An arginine on a helix, flanked by a strand and a histidine-bearing loop, marks this site on a DUF1876 domain-containing protein from Streptomycetaceae. The binder is an antibody Fv, with its heavy chain (HC) and light chain (LC) each numbered sequentially. All structures and binding effects here are computed, not measured.

Target: MQTLVGWHIEMEFREEGARTSAAALLRLRDGSELRAHGYSSRHPSDPEQLRVGEEIAGARALNELASQLLTKAHAEIQEVSPVPTHPLS

Starting design: VH: EVKLVESGGGLVQPGGSLKLSCATSGFIFILYVFYWVRQNSEKRLEWVAFIGINGSKKFYADIVKGRFTISRDNAKNTLYLQMSRLKSEDTAMYYCTRAPFDYEYDEGARTYFEDWGQGTLVTVSA VL: DIQMTQTTSSLSASLGDRVTISCRASQDVSDNLNWYQQKPDGTVKLLIFYADVLRSGVPSRFSGSGSGTDYSLTISNLEQEDIATYFCQQGYDIPPTFGGGTKLEIL

Structure prediction before any mutation:
């Protein structure tokens, strides 16, 4: 039968003065959780736009998450090197 | 793993040219901005150049303007620094650094240098 | 340009000690203050960004504090691997500028 696999990324924001923090969570089927963070800081000369800070912080969190996924995939490719499975221990 | 590896340093006479390369892996290159930062013999760190995500925004320290050109090859995940008309004051260890993309509104990355290469030494001496 | 000053250029301490390294900016940098560790082999790592945010993978014995013009890096329970030079850097305005560094030696 066909299997549909999807990811859900949850993202939460926190505002503290000029700083916006984003936290992203991705749970994978192997039970691992990837947690990534992004931050932005508004210069006083910038327009005060809360949504822009969230968009930048969020985008930075997603970039970190992408890097973590690449690292995990690389490690898993190395693990699937030919391993003799005939003598399973 | 995020990896940046500089190459192309060496000994050059004043007035000469060098092109530095920074090969990268372990991340999606086109989502990041890059800097060159150098450290002189007195161990002082100083920013040299910046390049934005699409390569159109470039900024330089005043002391290298007109002599250095930063560039990026998004197909090869590689950053470059073309150095011309080199002076003894340019003698330094040159680091490439990865940083989060820039907030476009005021000419500069208000950013932090997330990951650094090992450096490549440039010596400018007669 | 914003001048960054680390008045202590060299610091000696013992294993297990707690040390604090200071950094002062010539103007308010609004917590856009970052800390880097440079090992003797020249390797540089980001420790702290935005004054107090610990980079993932950096031991929790490192912490940052301060605001405005005055910032500090604190290292608790010093370990042999903490032998390094520590730099502050402001990311508030162009050009980004660095402090002169504080070399930490362990007795």
């Amino acid at each position: 039968m066909q299997t549909l696999v999807g990811w859900h990324i949850e993202m939460e924001f926190r505002e503290e003065g000029a700083r916006t923090s984003a936290a992203a969570l991705l749970r994978l089927r192997d039970g691992s959780e990837l947690r990534a963070h992004g931050y932005s800081s508004r210069h006083p000369s910038d327009p005060e736009q809360l949504r822009v800070g969230e968009e930048i912080a969020g985008a930075r969190a997603l970039n970190e998450l992408a890097s973590q996924l690449l690292t995990k995939a690389h490690a898993e490719i190395q693990e699937v090197s030919p391993v003799p499975t005939h003598p399973l221990s | 793993e995020v990896k940046l590896v500089e190459s192309g340093g060496g000994l050059v006479q004043p007035g000469g040219s060098l092109k530095l390369s920074c090969a990268t892996s372990g991340f999606i290159f086109i989502l990041y901005v890059f800097y060159w930062v150098r450290q002189n013999s007195e161990k002082r760190l100083e920013w040299v150049a910046f390049i934005g995500i699409n390569g159109s925004k470039k900024f330089y320290a005043d002391i290298v303007k007109g002599r250095f050109t930063i560039s990026r090859d998004n197909a090869k995940n590689t950053l470059y620094l073309q150095m011309s008309r080199l002076k003894s004051e340019d003698t330094a260890m040159y680091y490439c650094t990865r940083a989060p993309f820039d907030y476009e509104y005021d000419e500069g990355a208000r950013t932090y240098f997330e990951d650094w290469g090992q450096g490549t030494l440039v010596t400018v001496s007669a | 340009d914003i001048q960054m000053t680390q008045t202590t250029s060299s610091l000696s301490a013992s294993l297990g000690d707690r040390v604090t390294i200071s950094c002062r900016a010539s103007q308010d940098v609004s917590d856009n203050l970052n800390w880097y560790q440079q090992k003797p082999d020249g390797t540089v790592k980001l420790l702290i960004f935005y004054a107090d945010v610990l980079r993932s993978g950096v031991p929790s014995r490192f912490s940052g504090s301060g605001s405005g013009t005055d910032y500090s890096l604190t290292i608790s329970n010093l370990e042999q691997e903490d032998i390094a030079t520590y730099f502050c850097q402001q990311g508030y305005d162009i050009p980004p500028t660095f402090g002169g560094g504080t070399k930490l030696e362990i007795l």

Binder residues carry HC or LC; residues without a prefix are the target's. The starting design, the first lead, reaches the helix bearing Arg60 with HC CDR3, the strand at Tyr39 with LC CDR2, and the His43 loop with both CDR3s. Each mutant is built on the current lead and compared with it.

## Mutant 1

Q: Gain, loss or no change from HC V33Q and R110T?

A: A predicted loss. HC Val33 has no steady contact, but HC Arg110 rests against His43 and forms a salt bridge with Asp46, which threonine cannot do. The mutant has no reliable pose, so the cause is uncertain.

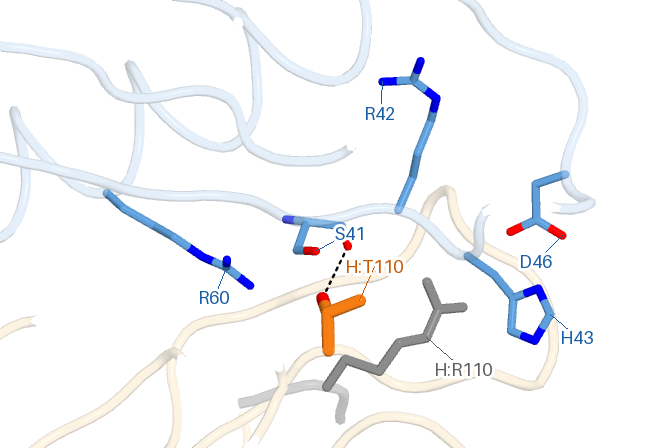
HC R110T near His43 and Asp46, with the old side chain gray, the new one orange and target residues blue. In every panel, a dashed line is a polar contact in that particular model; the description keeps to bonds found in a majority of the models.

## Mutant 2

Q: What do HC L31H, Y32R and Y103M with LC Y50Q do to binding?

A: They are predicted to weaken it. In the lead, HC Leu31 holds Asn63, HC Tyr32 grazes that helix, HC Tyr103 meets Asp46, Val52 and Ile56, and LC Tyr50 covers Tyr39 to Ser41 while hydrogen-bonding to Arg60. Losing aromatic surface may hurt, but the new placement is unresolved.

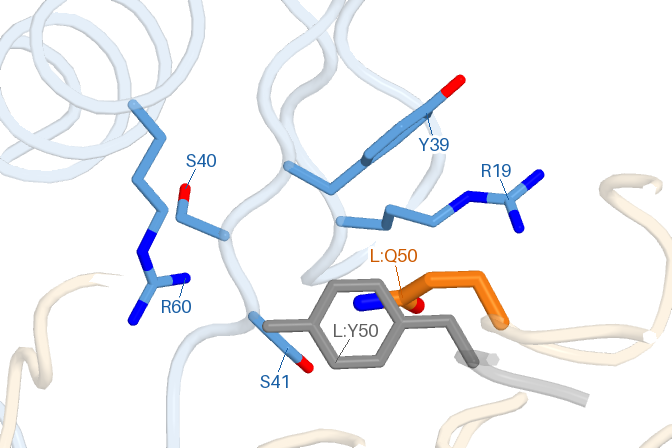
LC Y50Q near Tyr39, Ser41 and Arg60.

## Mutant 3

Q: Rate HC D102Y and Y112N with LC Y92F as positive, negative or null for affinity.

A: Negative, by prediction. HC Asp102 only brushes Arg60, and HC Tyr112 Tyr39, while LC Tyr92 lies against His43 and Pro44. No trustworthy pose emerges to explain the drop.

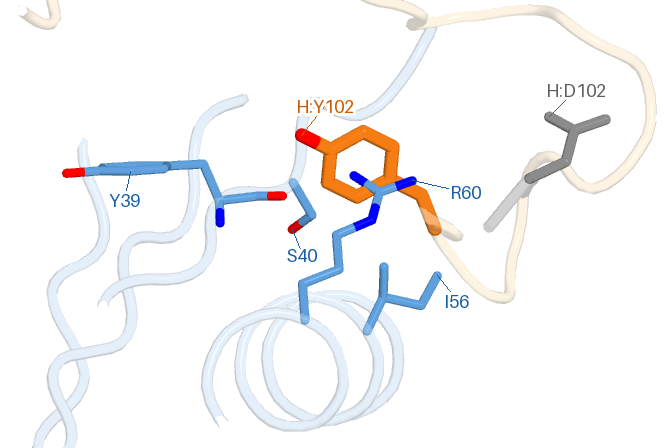
HC D102Y near Ile56 and Arg60, laid onto the earlier pose.

## Mutant 4

Q: Is it gain, loss or no change with HC F27Y and Y32L plus LC V53T and Y92K?

A: A computed loss. Both HC positions merely skim the helix. Making LC Val53 polar beside Tyr39, or charging LC position 92 beside Pro44, could disturb packing, though the model cannot place this mutant confidently.

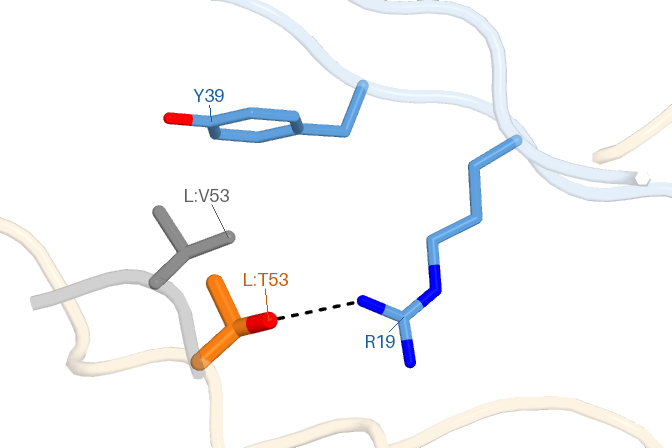
LC V53T near Arg19 and Tyr39.

## Mutant 5

Q: How do HC Y105E and LC Y50F, Y92W and D93A affect binding?

A: Modelled binding weakens. The mutations remove the LC Tyr50 hydroxyl and the LC Asp93 side chain, from residues that hydrogen-bond to Arg60 and His43 respectively. They also enlarge LC position 92 and put an acid near Asp46. Without a dependable pose, these remain suspects only.

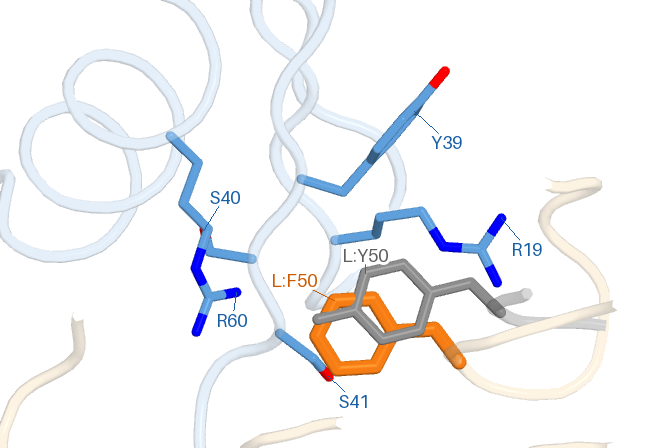
LC Y50F near Tyr39, Ser41 and Arg60.

## Mutant 6

Q: Are HC F27G and L31W with LC Y92L positive, negative or null for affinity?

A: Negative, the prediction says. HC Phe27 is peripheral, while HC Leu31 sits on Asn63 and LC Tyr92 on the His43 loop. The mutant's pose is too uncertain to show which change matters, and the starting design remains the lead.

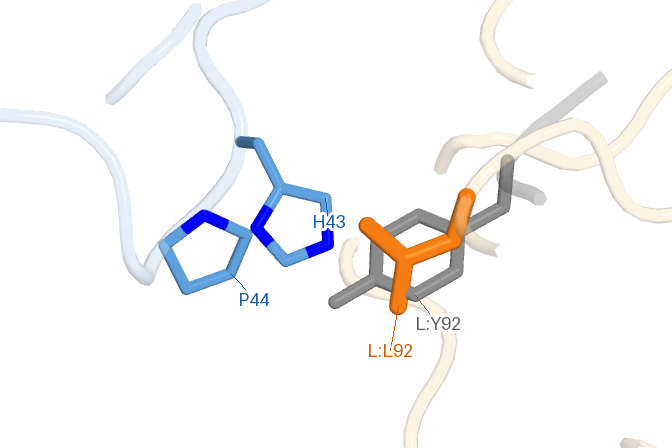
LC Y92L beside His43 and Pro44.

## Mutant 7

Q: Gain, loss or no change from HC E107R and T111E?

A: A predicted gain, and both carry forward. Neither old CDR3 residue has a steady contact. Now HC Arg107 lies against His43 and hydrogen-bonds to Ser45, while HC Glu111 forms a salt bridge with Arg60. The pose shifts, letting HC Asp102 pair with Arg60 too, as HC Leu31 leaves Asn63. Better charge matching plausibly explains the gain.

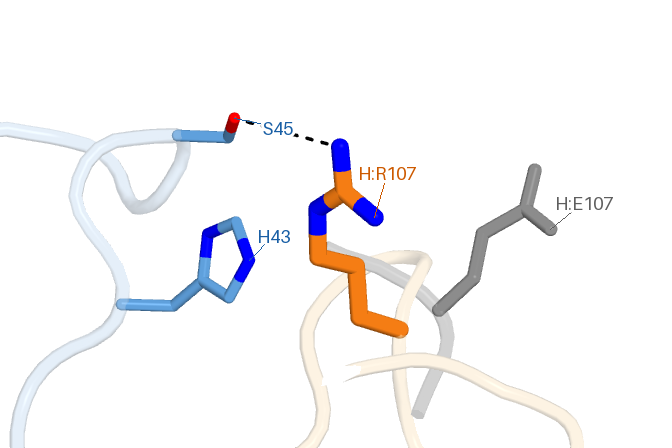
HC E107R near His43 and Ser45, with the old binder laid onto the new pose.

## Mutant 8

Q: What do HC G52N, Y103P and R110G with LC N32F do to binding?

A: They strengthen predicted binding, and all four join the lead. LC Phe32 covers Ser41, Arg42 and His43, where asparagine had no steady contact. HC Pro103 keeps only Ile56 of the tyrosine's partners, and HC position 52 stays uninvolved.

As the pose shifts, HC Asp102 loses its Arg60 bridge, and HC Arg107 takes over the Asp46 bridge from HC Arg110. That handover and the new aromatic packing may offset the losses.

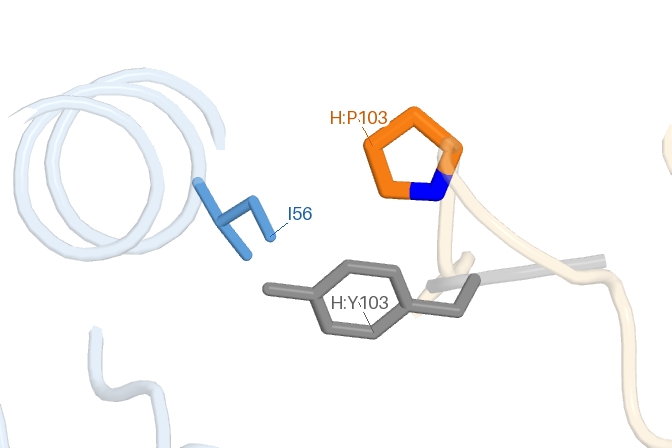
HC Y103P beside Ile56, with the old binder laid onto the new pose.

## Mutant 9

Q: Rate HC I28V and E111V with LC F49M and Y50F for affinity: positive, negative or null?

A: Strongly negative in the model. HC Val111 cannot bridge to Arg60. LC Phe50 still covers the strand but loses the tyrosine's hydrogen bonds, including those to Arg60 and the Ser41 backbone. LC Met49 keeps Tyr39, and HC position 28 trades helix packing for a backbone bond to Ser67. Depriving Arg60 of two polar partners is the likeliest cause.

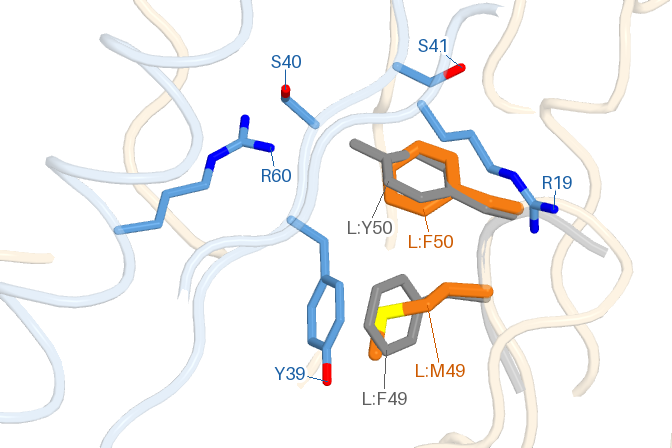
LC Y50F and F49M near Tyr39, Ser41 and Arg60.

## Mutant 10

Q: Do HC I28Q and LC Y92V bring gain, loss or no change?

A: Loss, as computed. LC Val92 preserves the packing on His43 and Pro44 and the backbone bond to His43. HC Gln28, however, gives up isoleucine's contacts with Ala66 and Leu70, and HC Leu31 slips off Asn63. Reduced nonpolar contact along the helix may be responsible.

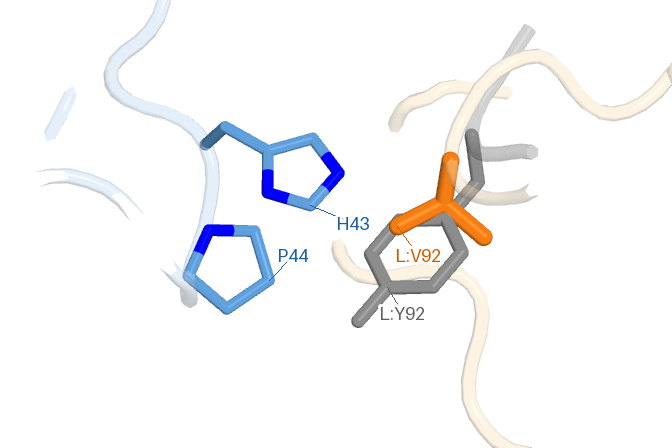
LC Y92V beside His43 and Pro44.

## Mutant 11

Q: What happens to binding with LC Y50M, A51L and V53A?

A: It is predicted to weaken sharply. LC Met50 still lies along the strand, but the hydrogen bonds to Arg19, Ser41 and Arg60 vanish. LC Ala53 no longer reaches Tyr39, and LC Leu51 finds no steady partner. As with phenylalanine, packing alone seems a poor substitute for tyrosine's polar bonds.

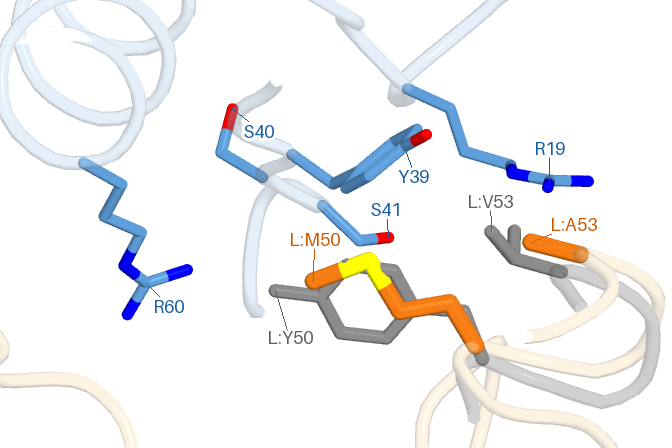
LC Y50M and V53A near Arg19, Tyr39 and Arg60.

## Mutant 12

Q: Positive, negative or null for affinity: HC D102E and E111L?

A: Strongly negative, by prediction. HC position 102 stays acidic and still only grazes Arg60, whereas HC Leu111 abolishes the salt bridge to it. This points to HC Glu111 as the important acid, although neither mutation is tested alone.

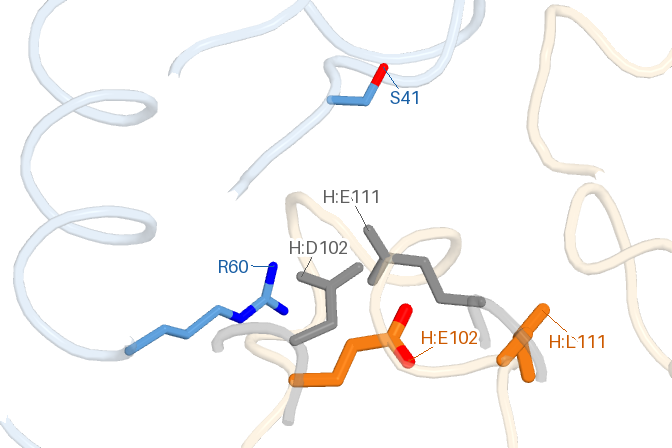
HC D102E and E111L near Ser41 and Arg60.

## Mutant 13

Q: Gain, loss or no change from HC D102G and LC G91S?

A: A modelled gain, and both are kept. Neither position makes a firm contact before or after. Elsewhere, HC Phe101 settles onto Ala59 and Arg60 and HC Tyr32 hydrogen-bonds to Asn63, while HC Ile28 leaves Leu70. Glycine's flexibility may help its aromatic neighbor seat.

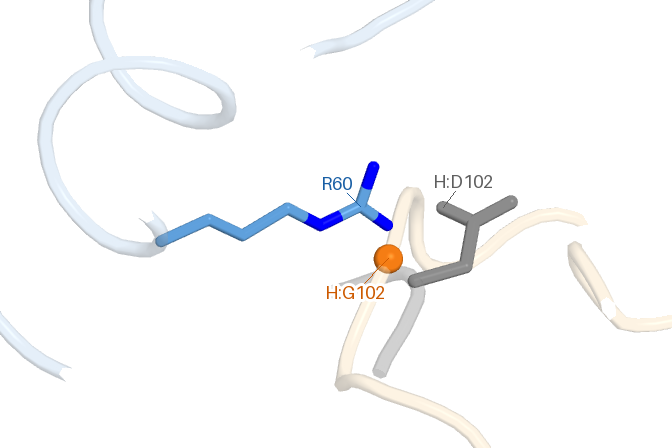
HC D102G beside Arg60.

## Mutant 14

Q: What do HC A99G, Y105S, R107S and E111G do to binding?

A: They greatly weaken predicted binding. HC Ala99 has no steady contact to lose, but the other three do: HC Tyr105 with Asp46, Pro47 and Gln49, HC Arg107 with His43 and Asp46, and HC Glu111 with Arg60. The small replacements keep none of these, and a new bridge from HC Glu104 to Arg60 apparently cannot compensate.

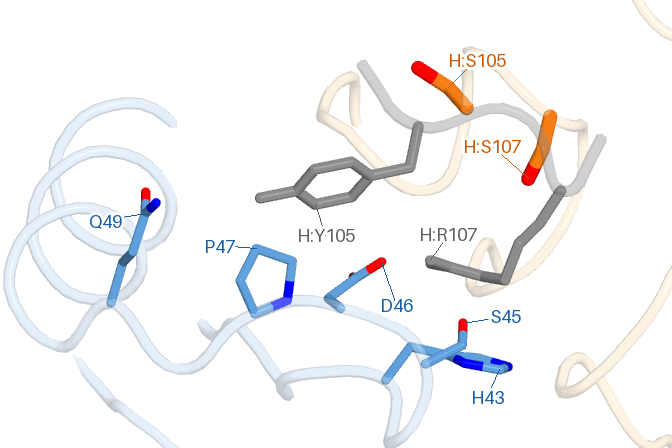
HC R107S and Y105S near His43, Asp46, Pro47 and Gln49.

## Mutant 15

Q: Rate HC I30N and Y105S as positive, negative or null for affinity.

A: Negative, as modelled. HC position 30 has no steady contact either way. HC Ser105 loses the ring's packing on Asp46 and Pro47 and its hydrogen bond to Gln49, and HC Phe101 lifts off Ala59 and Arg60. The tyrosine probably helps brace CDR3.

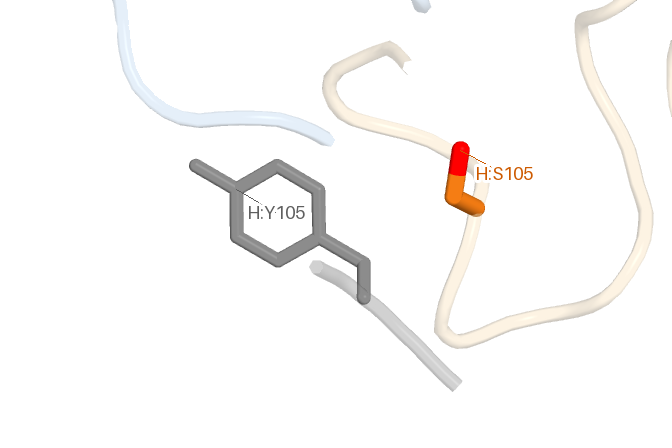
HC Y105S laid over the old binder in the new pose, with no target residue close enough to draw.

## Mutant 16

Q: Is it gain, loss or no change with HC S56N and A109L plus LC S30G?

A: A predicted gain, and all three are kept. Neither HC position has a steady contact, LC Gly30 gives up serine's touch on Pro44, and HC Arg107 loses its Asp46 bridge. However, LC Asp31 now pairs with Arg19 and hydrogen-bonds to Ser41, perhaps because the adjacent glycine lets CDR1 adjust.

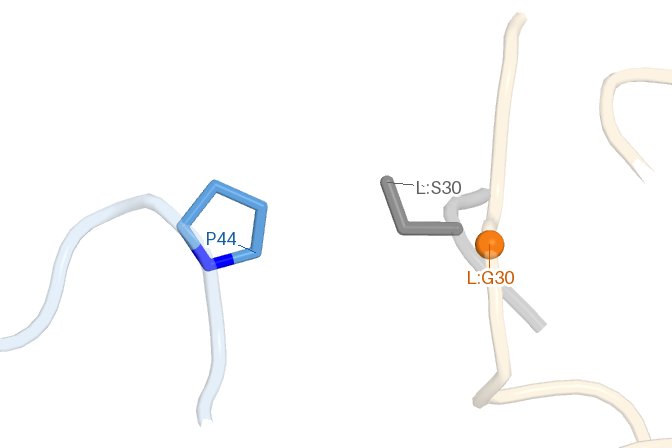
LC S30G near Pro44.

## What the target wants

Mutant 16 is the best design, incorporating the mutations of mutants 7, 8 and 13. It is predicted to bind far better than the starting design, with moderate confidence in its interface.

Final design: VH: EVKLVESGGGLVQPGGSLKLSCATSGFIFILYVFYWVRQNSEKRLEWVAFININGNKKFYADIVKGRFTISRDNAKNTLYLQMSRLKSEDTAMYYCTRAPFGPEYDRGLGEYFEDWGQGTLVTVSA VL: DIQMTQTTSSLSASLGDRVTISCRASQDVGDFLNWYQQKPDGTVKLLIFYADVLRSGVPSRFSGSGSGTDYSLTISNLEQEDIATYFCQQSYDIPPTFGGGTKLEIL

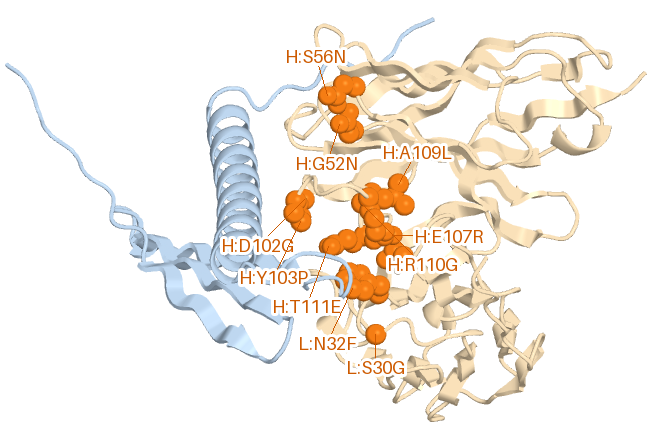
The final complex, with the target pale blue, the binder pale orange and changed side chains as orange spheres.

The predictions favor surrounding Arg60 with an acid at HC 111, a hydrogen-bonding tyrosine at LC 50 and an aromatic ring at HC 101. Along the strands, the favored design sets nonpolar LC Phe49 and Val53 against Tyr39, and acidic LC Asp31 and Asp52 against Arg19. The loop from His43 to Gln49 suits broad side chains: LC Phe32 and Tyr92, and HC Arg107 and Tyr105.

Glycine at HC 102 and LC 30 accompanies better contacts by their neighbors, though credit is shared with the other mutations. The predictions argue against removing the charge at HC 111, replacing LC Tyr50 with a purely nonpolar residue, or shrinking HC Tyr105 to serine.